The target is ribose 5-phosphate isomerase B.

Target sequence: MASKIIAIACDHGGFGLKSTLVEELKKQGFDILDLGCNTTDSVDYPDYAYKLAQAIKDGQAERGIVVCGSGIGISIAVNRFPEVRCALIHDALGARMCREHNDANVIAFGDRMIGVATALDAMNVFLNTEFEGGRHARRVEKLSNPPV

Starting minibinder sequence: SERERRERLVREAKRILRERGRAYIARHVKDPEDARQAWLVLLNLVVDFSVIGNRGSSVDSLLRFLEREVERVENPRVREALRRLVELEARVLR

Computed backbone of the complex, before any changes:
Amino acid sequence: MASKIIAIACDHGGFGLKSTLVEELKKQGFDILDLGCNTTDSVDYPDYAYKLAQAIKDGQAERGIVVCGSGIGISIAVNRFPEVRCALIHDALGARMCREHNDANVIAFGDRMIGVATALDAMNVFLNTEFEGGRHARRVEKLSNPPV
Amino acid sequence: SERERRERLVREAKRILRERGRAYIARHVKDPEDARQAWLVLLNLVVDFSVIGNRGSSVDSLLRFLEREVERVENPRVREALRRLVELEARVLR
């Protein structure tokens, strides 16, 4: 049960794509921690990004997906948490690379930027691709420890 | 510092609620779909508290939040299961 929990969040601009992704995840047998939003009324994307980032930080889900209109703002917001490594991706190659090289635990989509079939493909690759480790692990560790 | 200790205690309480809550729900909620919903609602509420309670949070404030928010759960079987869970854990964690 817990090993199949996927966290997902969006703002109003990402609601349509999020809904489609949730439907597909359910068909695949995942439990979805849907952190909102669940409205088309205007909301502030950081509120939802921070909910998802908190769920990752607390270990409630290992992987997450965030969606807004362009994917840009919500990816910036969730990356404020060092426990999150969010990749804004546009296709399955990006999903594969962010997993293999960057140990991304969150991906971002732009509802206005990516087609549904491409997003579904990328999501499946993201969920099924392992981190390569090795020399990449040192670099990933630096992401968590910026010199600030 | 006292703030850092309080934050650690809240983090631990959240972890315990998730772990013991999962076990409690599995044992006491017969319908599999109700059990799934109860578990996911609990996780959602813990996230909501964490976002709201980033300032001055405590184990007591977490438990009071859960006590209030459980009453807003629409599914009465899920609501009752979560109410009992929170009551049980309040006696242990306070």

All structures and binding outcomes described here are computed predictions, unconfirmed by measurement.

## Variant 1: R22Q, L40F, V47A

In the starting binder, our baseline, R22 touches the target's A2, L40 rests on its D31 and I32, and V47 sits against its L35, K51 and A55. Together, R22Q, L40F and V47A are predicted to weaken binding sharply. No reliable bound structure emerges. Alanine may leave a gap where valine fitted, but any of the changes could be responsible.

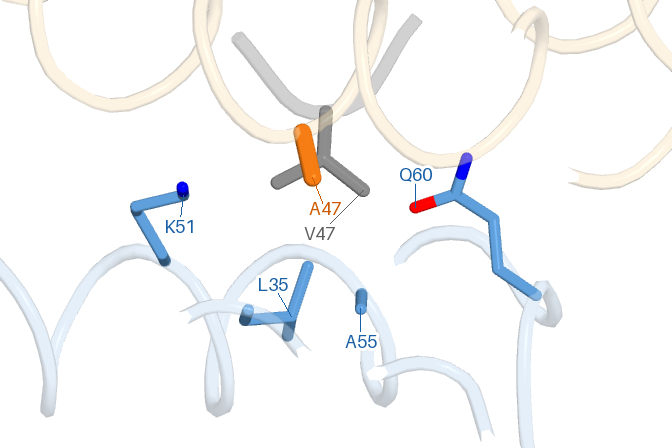
V47A beside target L35, K51, A55 and Q60, with the old side chain gray, the new one orange and target residues blue. Throughout, dashed lines are the polar contacts of just the one model drawn; only those that persist from model to model count as bonds in the text.

## Variant 2: R18H, R36Y, L40F

Binder R18 hydrogen-bonds to the backbone of target D58 and touches Q60, while binder R36 forms a salt bridge with target D31, which the binder's L40 also contacts. Combining R18H, R36Y and L40F ranks far worse. The binder cannot be placed with confidence, perhaps because it loses both arginines' polar contacts.

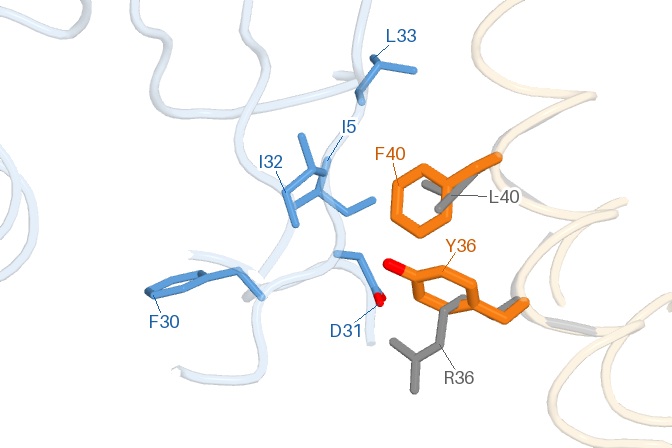
L40F and R36Y overlaid on the earlier pose, near target I5, F30, D31, I32 and L33.

## Variant 3: R36L, N44Y, D48Y

Along the binder's second helix, R36 pairs with target D31, N44 touches target L33 and hydrogen-bonds to the D34 backbone, and D48 pairs with target K51. R36L, N44Y and D48Y are expected to hurt badly. There is no convincing complex, plausibly because neutral replacements cannot keep either salt bridge.

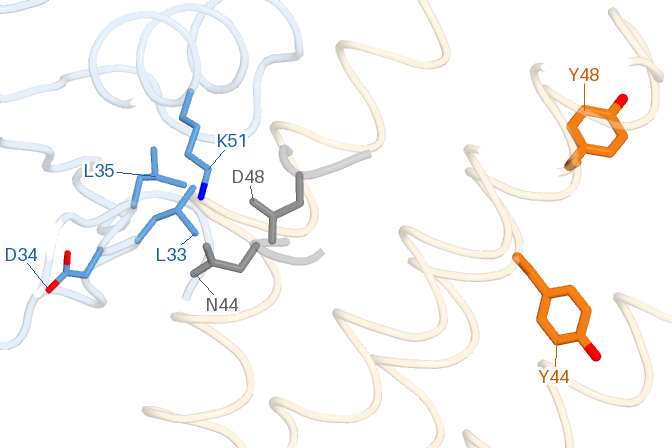
N44Y and D48Y overlaid on the earlier pose, near target L33, D34, L35 and K51.

## Variant 4: R36I

R36I alone replaces the arginine paired with target D31. The variant underperforms in silico. Isoleucine only grazes D31, and although binder S50 gains a hydrogen bond to target D58, that apparently cannot make up for the missing charge pair.

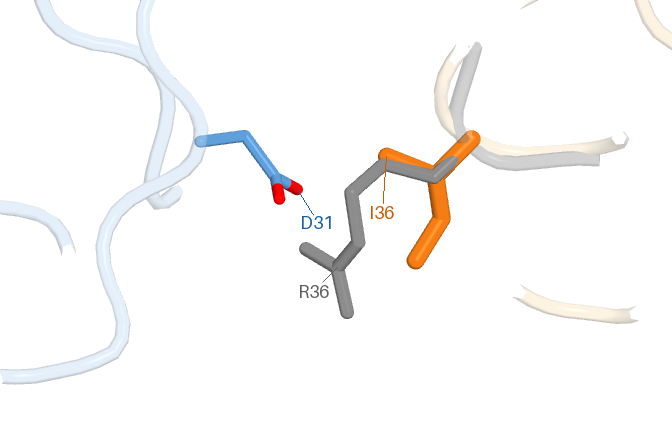
R36I beside target D31.

## Variant 5: R18F, L40F, V47I

R18F puts a ring at the position touching target D58 and Q60. L40F adds bulk over target D31 and I32, as does V47I over L35, K51 and A55. The set is expected to reduce affinity.

F18 keeps the Q60 contact without the hydrogen bond to D58. Binder F40, I47 and L43 all reach target L33, and N44 gains a hydrogen bond to target K51. However, binder R36 and N44 lose their packing against D31 and L33, respectively, so the added bulk may displace useful neighbors.

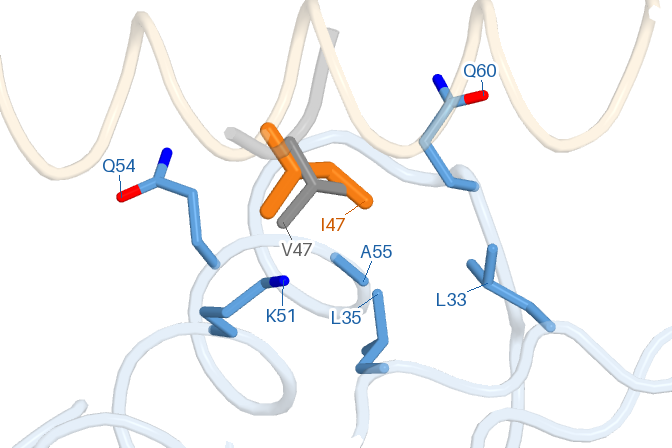
V47I among target L33, L35, K51, Q54, A55 and Q60.

## Variant 6: S50G

Binder S50 lies against target Q54, and S50G removes its side chain. The result ranks far below the baseline, with no dependable pose. Besides giving up that contact, flexible glycine may destabilize the second helix.

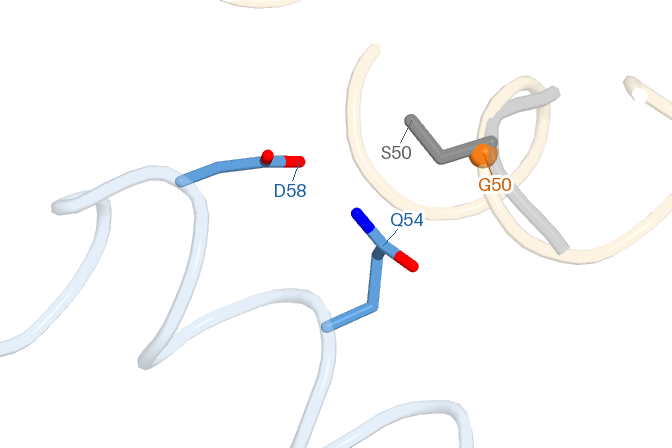
S50G near target Q54 and D58.

## Variant 7: R11E

R11E reverses a charge on the binder's first helix, where the arginine has no lasting target contact. The change is predicted to strengthen binding, and this variant becomes the baseline. E11 ends up near target D58, another negative charge, so the contacts do not explain the gain.

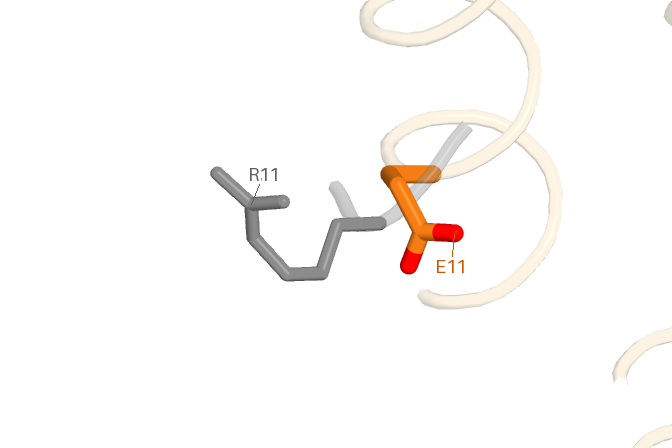
R11E, with no target residue close enough to draw.

## Variant 8: R18K, R22L, V51R

In the new baseline, R18 touches target Q60, R22 brushes target A2, and V51 rests on target K51 and Q54. R18K, R22L and V51R are expected to reduce affinity greatly. No trustworthy pose is found. One possible cause is repulsion between the new arginine and the target's K51.

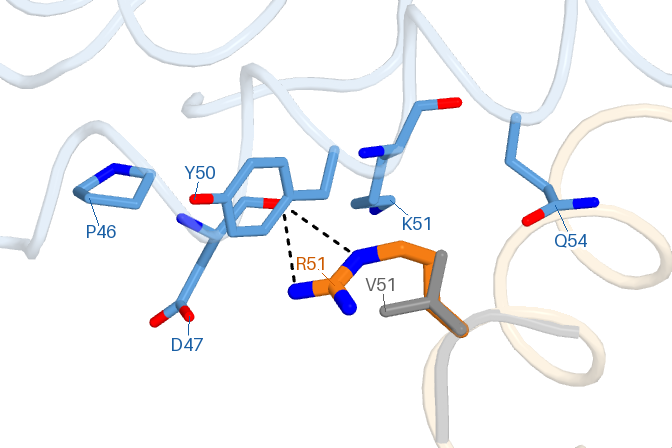
V51R near target P46, D47, Y50, K51 and Q54.

## Variant 9: R18K, R22K, V47L

R18K and R22K keep the positive charges beside target Q60 and A2, while V47L lengthens the side chain facing target L35, K51 and A55. This combination ranks worse.

Binder K18 gains a salt bridge to target D58, and N44 a hydrogen bond to target K51, while K22 has no stable partner. L47 keeps target A55 but trades L35 and K51 for Q54, which binder S50 and V51 no longer touch. Leucine may fit this spot less well than valine, though its effect is not isolated.

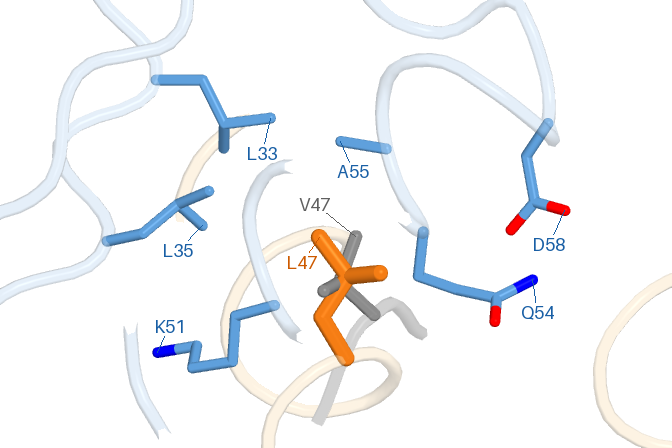
V47L among target L33, L35, K51, Q54, A55 and D58.

## Variant 10: L43I

Binder L43, on the second helix, contacts target Q60. L43I moves its branch point closer to the backbone and is predicted to weaken binding substantially. Yet I43 keeps Q60, and both it and binder L40 gain contact with target L33. These contacts offer no clear reason for the drop.

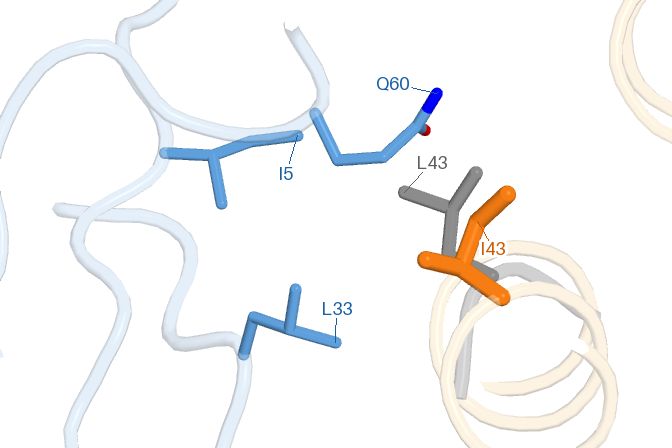
L43I beside target I5, L33 and Q60.

## Variant 11: W39F

W39F shrinks an aromatic side chain on the second helix that just grazes target I5. Predicted binding is about the same, and the baseline stays. F39 brushes target M1 and I5, and binder L40 picks up target D31. Position 39 seems too peripheral for ring size to matter much.

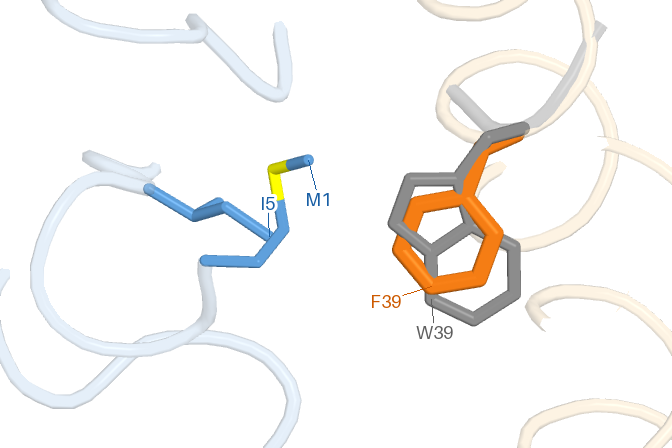
W39F near target M1 and I5.

## Variant 12: S50L

S50L swaps the small polar residue against target Q54 for a larger hydrophobic one. It underperforms heavily in silico and yields no credible complex. With glycine also faring poorly, this position may need a side chain that is present but small, perhaps with serine's hydroxyl.

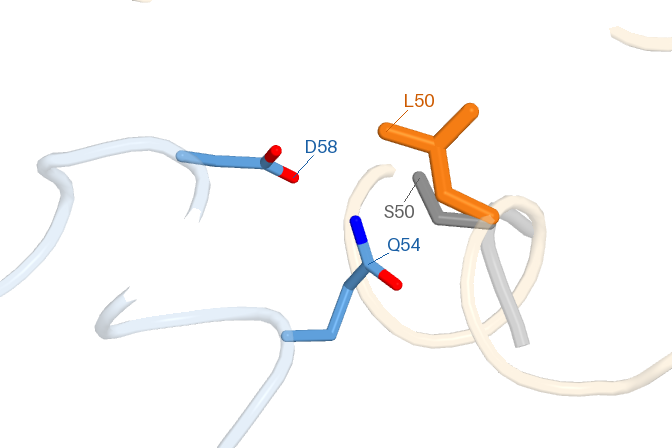
S50L overlaid on the earlier pose, near target Q54 and D58.

## Variant 13: R18F, L43I, I52E

Binder R18 and L43 both touch target Q60, whereas I52 lies in a binder loop without a regular partner. R18F, L43I and I52E together are expected to enhance affinity, and all three join R11E in the baseline.

F18 and I43 keep the Q60 contact, and I43 and L40 reach target L33. Binder K14 regains a salt bridge to target D58 that the starting design had, and V51 adds target Y50. E52 makes no consistent contact. Since L43I ranks far worse alone and R18F appears in an earlier losing set, their effects probably depend on context, and no single change can take the credit.

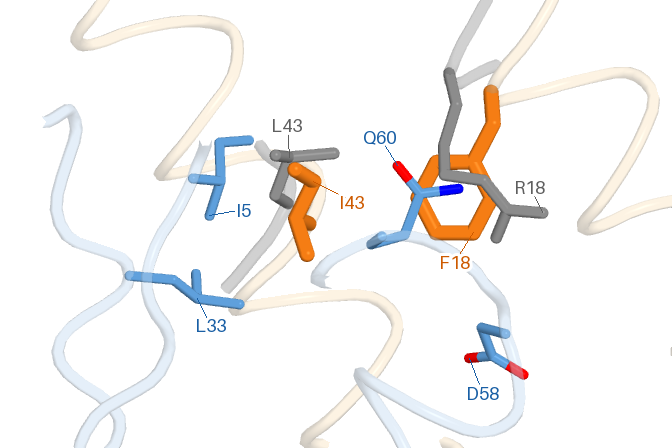
L43I and R18F with target I5, L33, D58 and Q60.

## Variant 14: R15K, I16E, E33D

R15K and I16E on the first helix, and E33D on the second, alter residues that do not steadily engage the target. The variant ranks about level with the baseline and is not kept. The new side chains stay unengaged too. Binder V47 gains target Q54 while V51 loses target Y50, possibly an even trade.

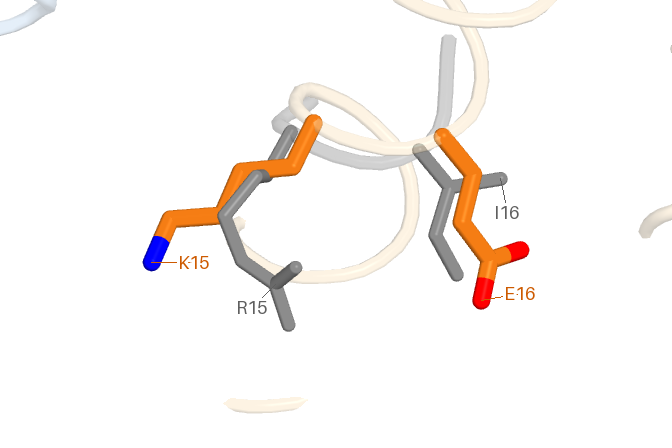
R15K and I16E, with no target residue near enough to show.

## Variant 15: K30R, W39F, S61A

The binder's K30, in a loop, and S61, on the third helix, lack stable target contacts, while W39 skims target I5 and Q60. K30R, W39F and S61A are expected neither to help nor to hurt, so the baseline stands. F39 makes the same light contacts and the others gain none, which likely explains the tie.

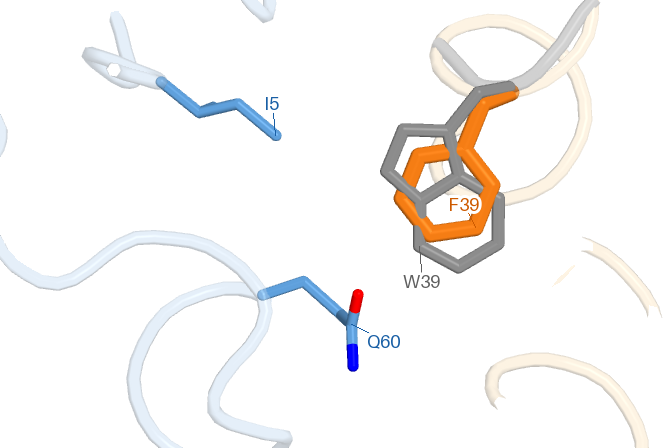
W39F near target I5 and Q60.

## Variant 16: I16E

On its own, I16E puts a charge in place of a hydrophobic residue with no persistent target contact. Computed affinity is essentially unchanged, and the change is dropped. Glutamate finds no partner either, suggesting that this position contributes little to the interface.

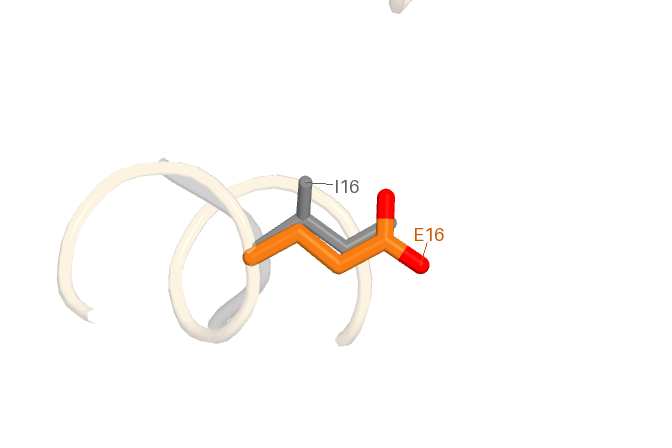
I16E, with no target residue within drawing range.

## Variant 17: R20E, Y24F, W39F

R20E and Y24F alter first-helix residues without lasting target contacts, and W39F again trims the ring grazing target I5 and Q60. In silico, the variant roughly matches the baseline, which is retained.

E20 and F24 remain uninvolved, while F39 settles against target M1. Binder N54 gains a hydrogen bond to target Q54, R55 forms a salt bridge with target D47, and E11 is no longer near target D58. Binder L40 loses target I32 and L33, however, which may cancel those gains.

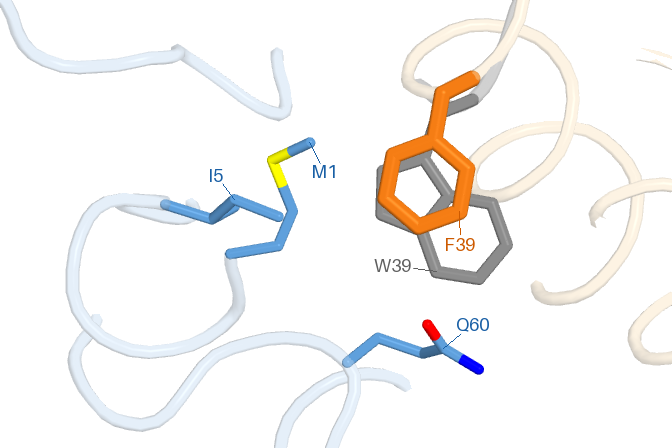
W39F near target M1, I5 and Q60.

## What the predictions favor

The best design is variant 13, which carries R11E, R18F, L43I and I52E. It ranks far better than the start and has a confidently predicted interface.

Final sequence: SERERRERLVEEAKRILFERGRAYIARHVKDPEDARQAWLVLINLVVDFSVEGNRGSSVDSLLRFLEREVERVENPRVREALRRLVELEARVLR

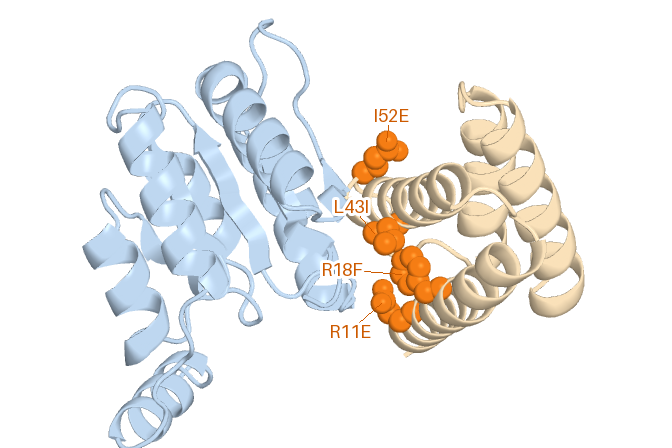
The final complex, with the target pale blue, the binder pale orange and side chains that differ from the start as orange spheres.

The predictions favor a binder helix with a hydrophobic middle and polar anchors. Binder L40 covers target I5, I32 and L33, while I43 meets target L33 and Q60. Compact V47 fits against target L35, K51 and A55, and V51 against target Y50, K51 and Q54. The anchors are a positive R36 for target D31, a negative D48 for target K51, and N44 to hydrogen-bond with the target's D34 backbone. Small, polar S50 suits target Q54. From the first helix, K14 pairs with target D58 and F18 rests on target Q60.

The modelled results argue against removing the charge at binder position 36 or putting glycine or leucine at 50. More tentatively, since these changes only occur in groups, they disfavor phenylalanine at 40, tyrosine at 44 or 48, resizing V47, and arginine at 51. Position 39 accepts either ring tried, and glutamate is favored at 11 for reasons the contacts leave unclear. Avoid L43I by itself: it is favored only alongside R18F and I52E.